Biochemist: The target is a Bet v I/major latex protein domain-containing protein from the plant order Lamiales.

Its sequence is: MVAITYDMEVPSSAPAAKMFKAMVLDADTLIPKIMPQAIKNVEILEGDGGVGTVKIIHFGEGSHYTSAKHRVEAIDKENLTHTYSIIEGDALAGVLESITYHIKIVPTEDGGCICKNRSIYNTKGEVEINDEKIKEGKEKAMAMFKAIEAYVQSNPDA

The starting 66-residue minibinder is: QLRRRFSPDVRIEREGDEWVLTAVVPTGDGPVRLSARSGASAPPRALRFAELFILKGARYYRRRAQ

Modelled complex:
Amino acid sequence: MVAITYDMEVPSSAPAAKMFKAMVLDADTLIPKIMPQAIKNVEILEGDGGVGTVKIIHFGEGSHYTSAKHRVEAIDKENLTHTYSIIEGDALAGVLESITYHIKIVPTEDGGCICKNRSIYNTKGEVEINDEKIKEGKEKAMAMFKAIEAYVQSNPDA
Amino acid sequence: QLRRRFSPDVRIEREGDEWVLTAVVPTGDGPVRLSARSGASAPPRALRFAELFILKGARYYRRRAQ
Repeated sequence: MVAITYDMEVPSSAPAAKMFKAMVLDADTLIPKIMPQAIKNVEILEGDGGVGTVKIIHFGEGSHYTSAKHRVEAIDKENLTHTYSIIEGDALAGVLESITYHIKIVPTEDGGCICKNRSIYNTKGEVEINDEKIKEGKEKAMAMFKAIEAYVQSNPDA
Repeated sequence: QLRRRFSPDVRIEREGDEWVLTAVVPTGDGPVRLSARSGASAPPRALRFAELFILKGARYYRRRAQ
């Protein structure tokens, strides 16, 4: 069993609370609206969006993947943190047991924020590396962050 | 050598029982900081995964900084 931890800290001029709302609280409806090529829709299988929620992400026409099953592990609105896992789907590429994401959004003194994302890739052990599919998932996540940031900056009431 | 001219600085260091790879990419909103960790006793493939994540992330943000 091998785990790879990837940390990314991205500064933004967008306010932390608005980024958290868009990226975490409203994401299931917002992302299909702003990036339908990436995510067609989100289907709740169990739960109400809070901790313990299990949902299916139906990917859009721009994706080689069909769907992924996510589980919400934690949401902390006061500290602006969120944890969720991909527990099934093509993104696991037959080589991963799961991917867990830890998000923390930290306000900065200038009114912006630093968005911290920790990704933990839990492998199924000594299997053949499928780099291309894992790489594509990471690039799509980065593009999604930029789209959300642009939305927040363009919609001051969001 | 040529990496320094066309990519961000990528450092590879040993910290305890982990390999740690880091890169910093300057942008208009400040530095984007990337790091990846892989257990030092893990197979070489795990380190290669970490390197690919760092290099692809750095390339993505470098293109956006231009």

Where does it sit?

Structural biologist: Its third strand pairs with the target's N-terminal strand through backbone hydrogen bonds to target T5, D7 and E9. Its helix lies against that strand and the target's C-terminal helix. The structures and effects on binding are all computed, so take them as plausible estimates rather than measurements.

Biochemist: What does the binder substitution pair G30I/L34M do?

Structural biologist: Loop residue G30 grazes target P11, and strand residue L34 rests on target M8. The candidate comes out far behind the start in the prediction, with no reliable placement on the target. The loop may need glycine's flexibility, but either substitution could be responsible.

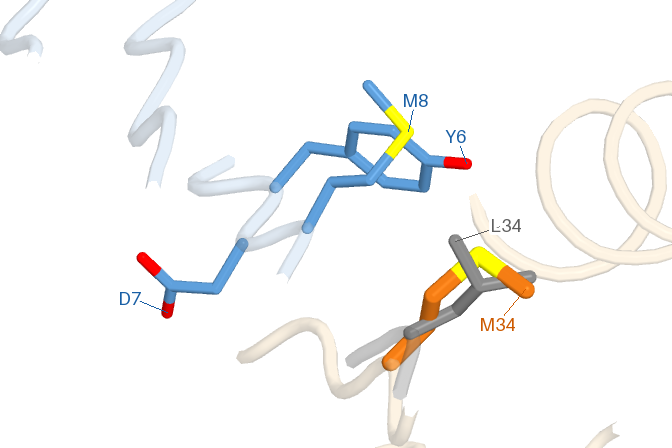
L34M overlaid on the earlier pose near target Y6, D7 and M8, with the old side chain gray, the new one orange and target residues blue. Each close-up shows one of several predicted models, with close polar atoms joined by dashes; only those that persist from model to model count as bonds in the text.

Biochemist: And R37F?

Structural biologist: Binder R37 pairs backbone to backbone with target T5. This candidate falls far behind, and its position is uncertain. Phenylalanine could make the same backbone bond, so that contact doesn't explain the loss.

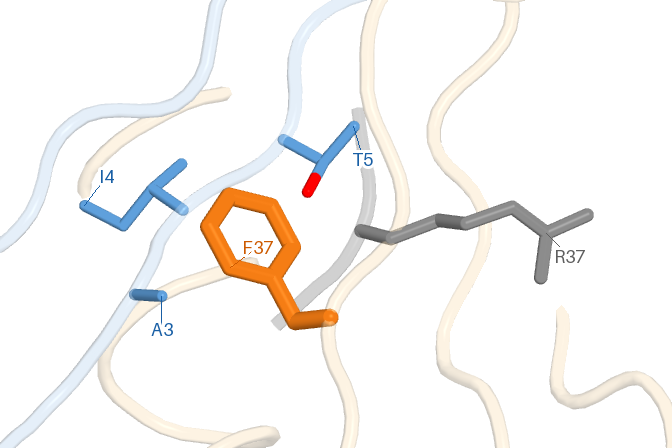
R37F overlaid on the earlier pose, beside target A3, I4 and T5.

Biochemist: What about R37P/I54V?

Structural biologist: R37 pairs with target T5, while I54, in the binder's helix, touches target Y6. The prediction puts this far behind, without a dependable pose. Proline lacks an amide hydrogen and may disrupt strand pairing, while valine offers less packing surface.

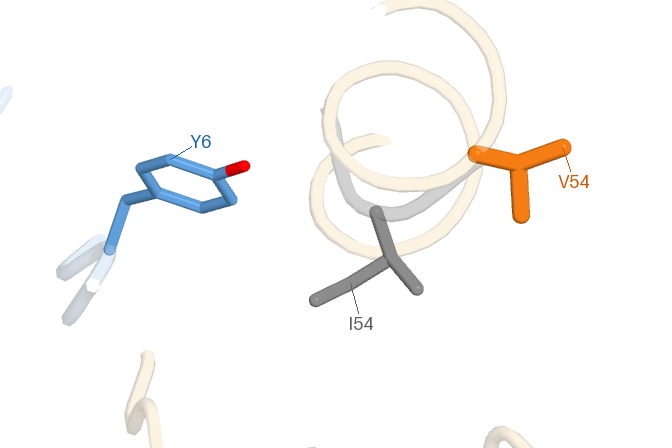
I54V overlaid on the earlier pose, beside target Y6.

Biochemist: How does R33E/R48N fare?

Structural biologist: R33 pairs with the backbone of target E9, and helix residue R48 has no lasting target contact. It lands far behind, with no clear docking. Glutamate might repel target E9, though the substitutions aren't separated.

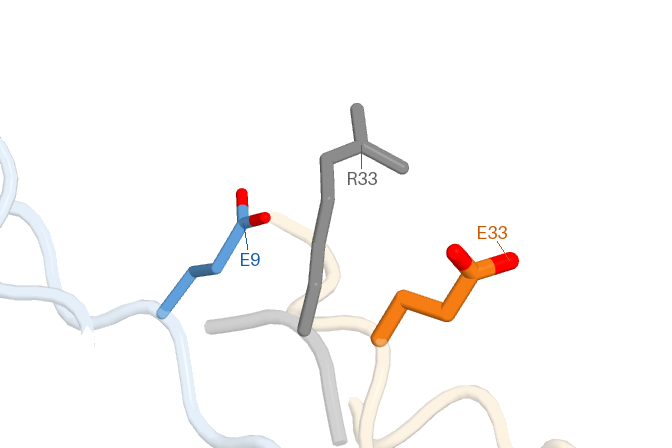
R33E overlaid on the earlier pose, beside target E9.

Biochemist: And G30L alone?

Structural biologist: G30 only brushes target P11. The candidate trails far behind and cannot be placed reliably. Together with the isoleucine candidate, this suggests that the loop needs glycine's backbone freedom or small size.

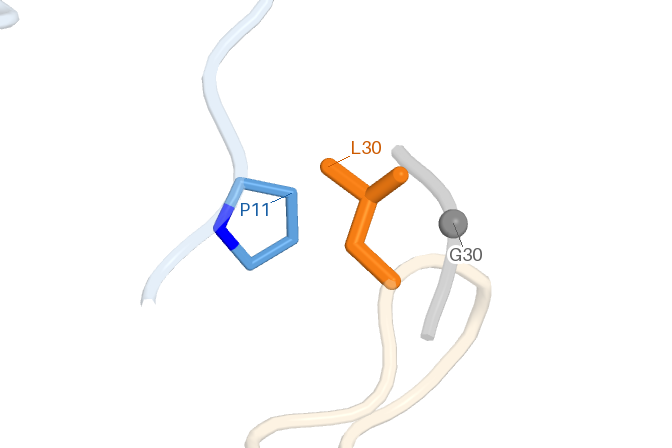
G30L beside target P11.

Biochemist: What happens with F53M?

Structural biologist: F53, in the binder's helix, contacts target Y6, Y121 and I134, and its backbone hydrogen-bonds to Y6. The candidate comes out far ahead in the prediction and becomes the running best. M53 lies against target Y6, Y121 and K138. Binder A46 gains target I4 and binder F49 gains target Y121, although binder Y60 leaves target K146. Flexible methionine probably lets the helix settle better than a rigid ring does.

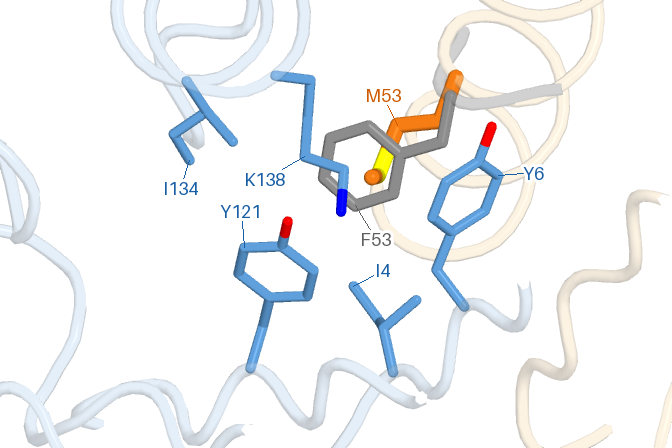
F53M among target I4, Y6, Y121, I134 and K138.

Biochemist: With M53 carried forward, what does Y61F do?

Structural biologist: Helix residue Y61 touches target M8, V10 and M142. The result is about level, so the running best keeps tyrosine. Phenylalanine makes the same contacts, suggesting that the hydroxyl adds little.

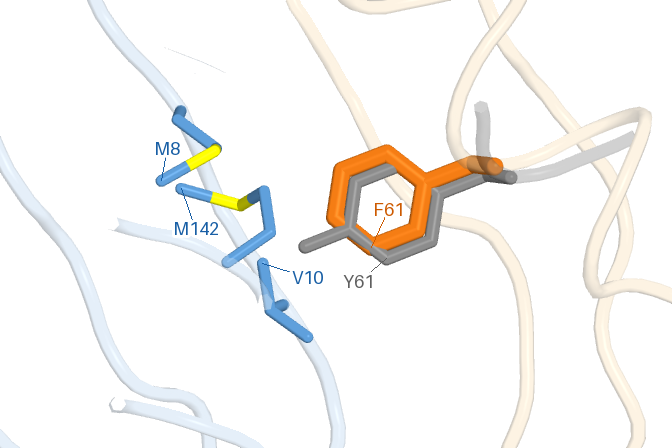
Y61F beside target M8, V10 and M142.

Biochemist: And P31I/R37S?

Structural biologist: Both lie in the pairing strand, where P31 skims target E9 and P11, and R37 bonds to target T5. This one drops far behind, with no trustworthy pose. Losing proline may loosen the adjoining loop, but replacing R37 could also account for it.

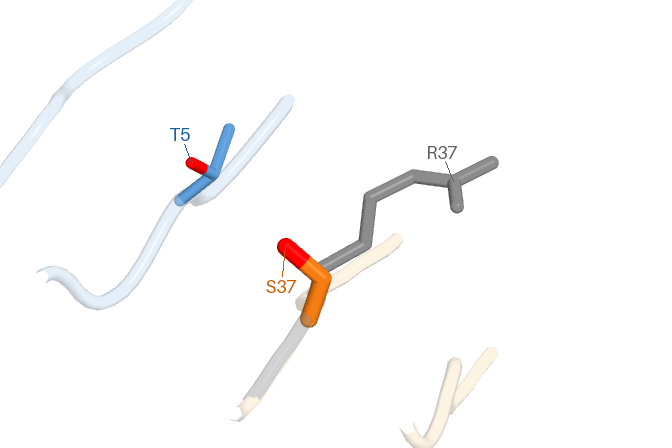
R37S overlaid on the earlier pose, beside target T5.

Biochemist: What about G30L/S35R?

Structural biologist: G30 lightly touches target P11, and strand residue S35 pairs with target D7, making a further hydrogen bond to it. The prediction leaves this far behind, its placement unresolved. G30L was already costly alone, so we learn little about S35R.

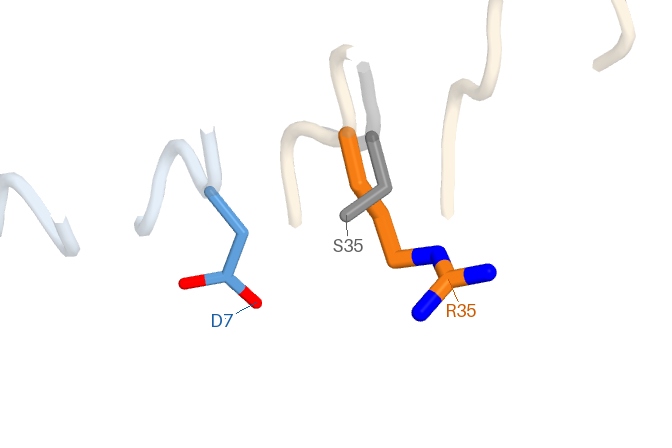
S35R beside target D7.

Biochemist: How about R37N/M53W?

Structural biologist: R37 pairs with target T5, and M53 nestles against target Y6, Y121 and K138. The candidate finishes far behind. N37 keeps the backbone bond, while W53 touches target Y6, M8, I134 and K138. Binder A46 and F49 both lose target I4, and F49 also loses target Y121. Bulky tryptophan may displace the helix, though R37N could contribute.

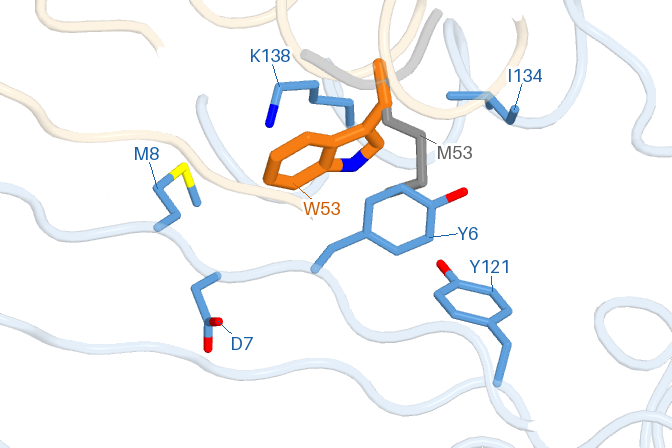
M53W among target Y6, M8, Y121, I134 and K138.

Biochemist: And T27N/A50I?

Structural biologist: T27, in the binder's second strand, grazes target P11, and helix residue A50 scarcely reaches target I4. This comes out behind. N27 changes little, but I50 presses on target I4, which binder A46 and F49 both lose. F49 also leaves target Y121, and binder R37 nears the similarly charged target R118. Isoleucine may be crowding out its neighbours.

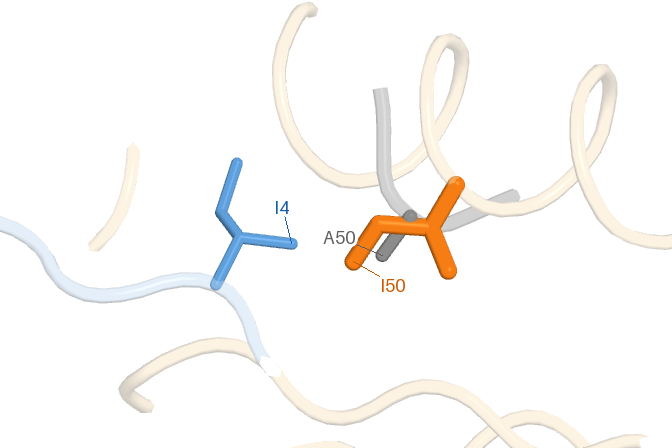
A50I beside target I4.

Biochemist: What does L52K do?

Structural biologist: Helix residue L52 now makes only glancing contact with target D131. The prediction is essentially unchanged, so leucine stays. K52 forms a salt bridge with target D131, while binder Y61 loses target M8. Surface salt bridges often add little because water competes for the charges, which may apply here.

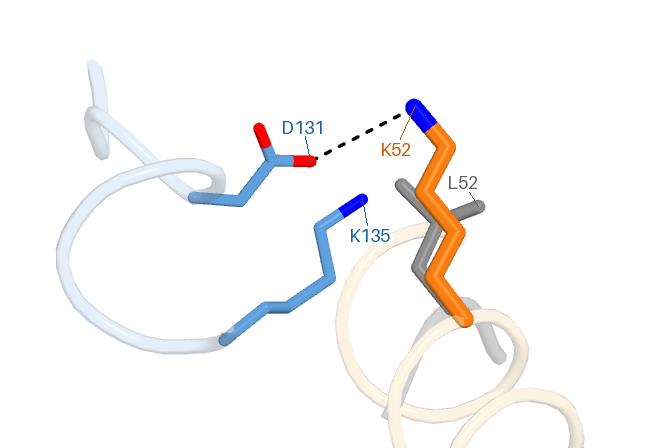
L52K beside target D131 and K135.

Biochemist: And G39P/R64L?

Structural biologist: Neither G39, in the pairing strand, nor R64, late in the helix, touches the target consistently. The candidate moves ahead and becomes the running best. P39 meets target V2, while binder L64 and Y60 lie against target K146. Proline may steady the strand, and leucine can touch lysine's hydrocarbon stem without charge repulsion. Either or both could matter.

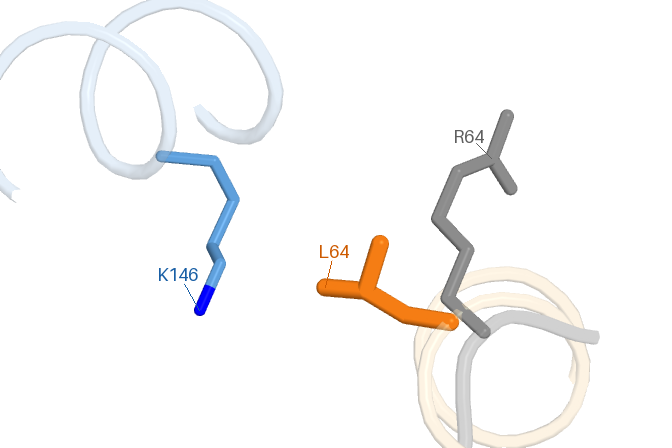
R64L beside target K146.

Biochemist: Keeping those, what about A42V/L64F?

Structural biologist: Loop residue A42 touches target V2, and L64 touches target K146. This falls behind in the prediction. Both larger residues keep their partners. Binder R45 gains target E128 and binder Y60 gains target A143, but binder S35 loses its extra hydrogen bond to target D7. The added bulk may shift the fit, though the contacts give no clear cause.

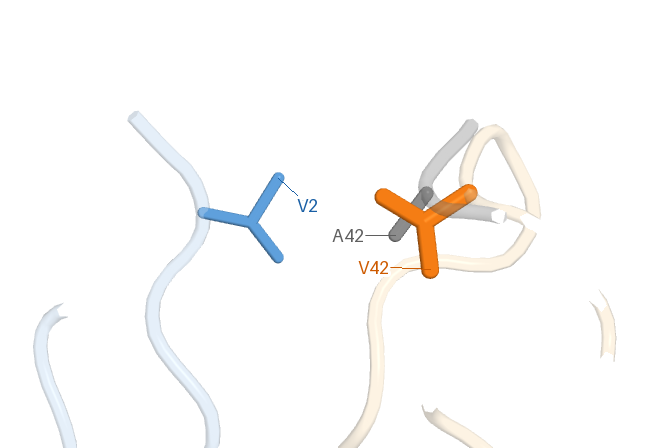
A42V beside target V2.

Biochemist: How does L34F/R45S fare?

Structural biologist: L34 rests on target M8. R45, early in the binder's helix, forms a salt bridge with target E126 and touches target V127 and I129. The prediction puts the pair ahead, and both join the running best. F34 spans target Y6, M8 and M142. S45 hydrogen-bonds to target E126 and the V127 backbone, still touching I129. Binder K56 gains a salt bridge with target D131, although binder S35 loses its extra bond to target D7. The ring plausibly fills a hydrophobic gap while serine fits close to the target's loop, but neither effect is isolated.

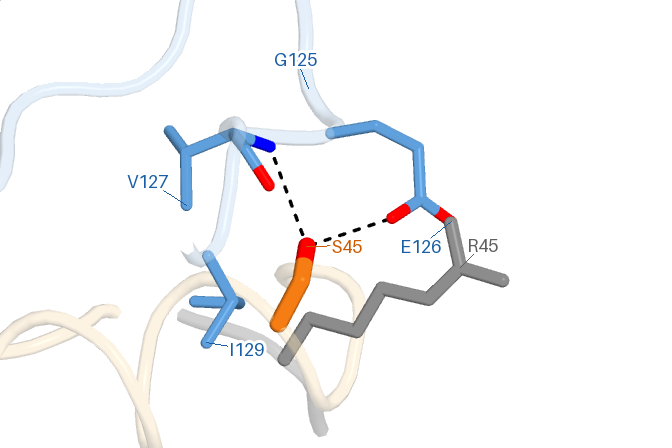
R45S beside target G125, E126, V127 and I129.

Biochemist: What about F49L/I54F?

Structural biologist: In the binder's helix, F49 contacts target I4, Y121, V127 and I134, and I54 contacts target Y6. The candidate ends up far behind. L49 keeps target I4 and I134 and adds I129, but misses Y121 and V127. F54 still touches target Y6, while binder F34 and A36 lose it. Leucine may underfill one space while phenylalanine overfills the other.

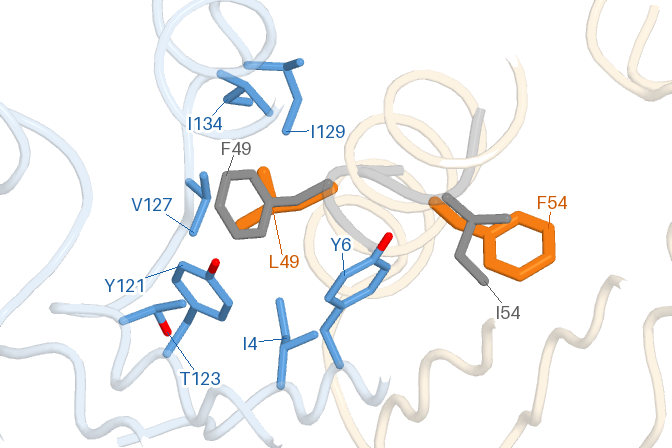
F49L/I54F among target I4, Y6, Y121, V127, I129 and I134.

Biochemist: And A36N/L52H?

Structural biologist: Strand residue A36 lies against target Y6, and L52 now touches target I134. This comes out behind. N36 hydrogen-bonds to the backbone of target T5, and H52 to target K135. Binder P39 loses target V2, and binder P43 and S45 lose their respective packing and hydrogen bond with target E126. The new polar bonds apparently don't repay the lost contacts.

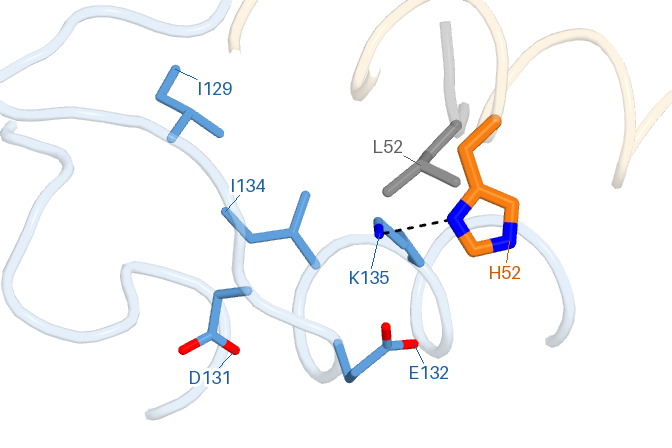
L52H among target I129, D131, E132, I134 and K135.

Biochemist: What does V32L/L64F do?

Structural biologist: Strand residue V32 sits on target V10, and L64 on target K146. The prediction places it far behind. L32 additionally reaches target P11 and M142, and F64 keeps its partner. However, binder A36 loses target Y6, and binder S45 and R48 lose target I129. Bulk at one end may tilt the other away. Both candidates containing L64F fall behind, but neither isolates it.

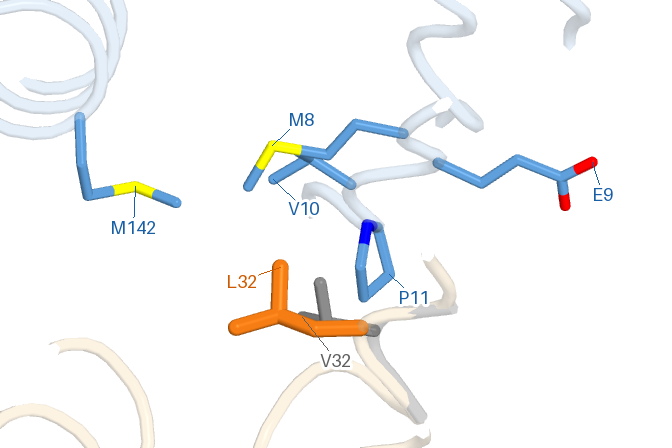
V32L among target M8, E9, V10, P11 and M142.

Biochemist: Which design is best overall?

Structural biologist: The one carrying L34F/G39P/R45S/F53M/R64L comes out far ahead of the start, with a confidently predicted interface.

Its sequence is: QLRRRFSPDVRIEREGDEWVLTAVVPTGDGPVRFSARSPASAPPSALRFAELMILKGARYYRRLAQ

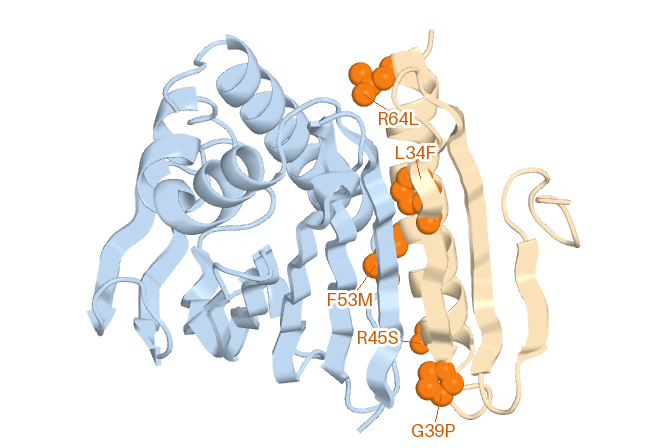
The whole final complex, with the target pale blue, the binder pale orange and side chains that differ from the start as orange spheres.

Biochemist: So what does this target want from a binder?

Structural biologist: The predictions favor a strand that pairs binder R33, S35 and R37 with target E9, D7 and T5, backed by closely fitted hydrophobic packing. The clearest preference is flexible methionine at binder position 53, against target Y6, Y121 and K138. Around it, the favored binder has aromatic F34 and F49, small A36 and A50, aliphatic V32 and I54, and either tyrosine or phenylalanine at 61. At the edges it uses proline against target V2, serine against the loop around target E126, and leucine against target K146, though each is supported only as part of a pair.

The predictions argue against bulky residues at binder G30 and against replacing binder R37. Less certainly, they disfavor extra bulk at binder positions 32, 50, 53, 54 and 64, and trading hydrophobic packing for polar bonds. A new contact seems to be worth little when it pushes neighbouring residues off the target.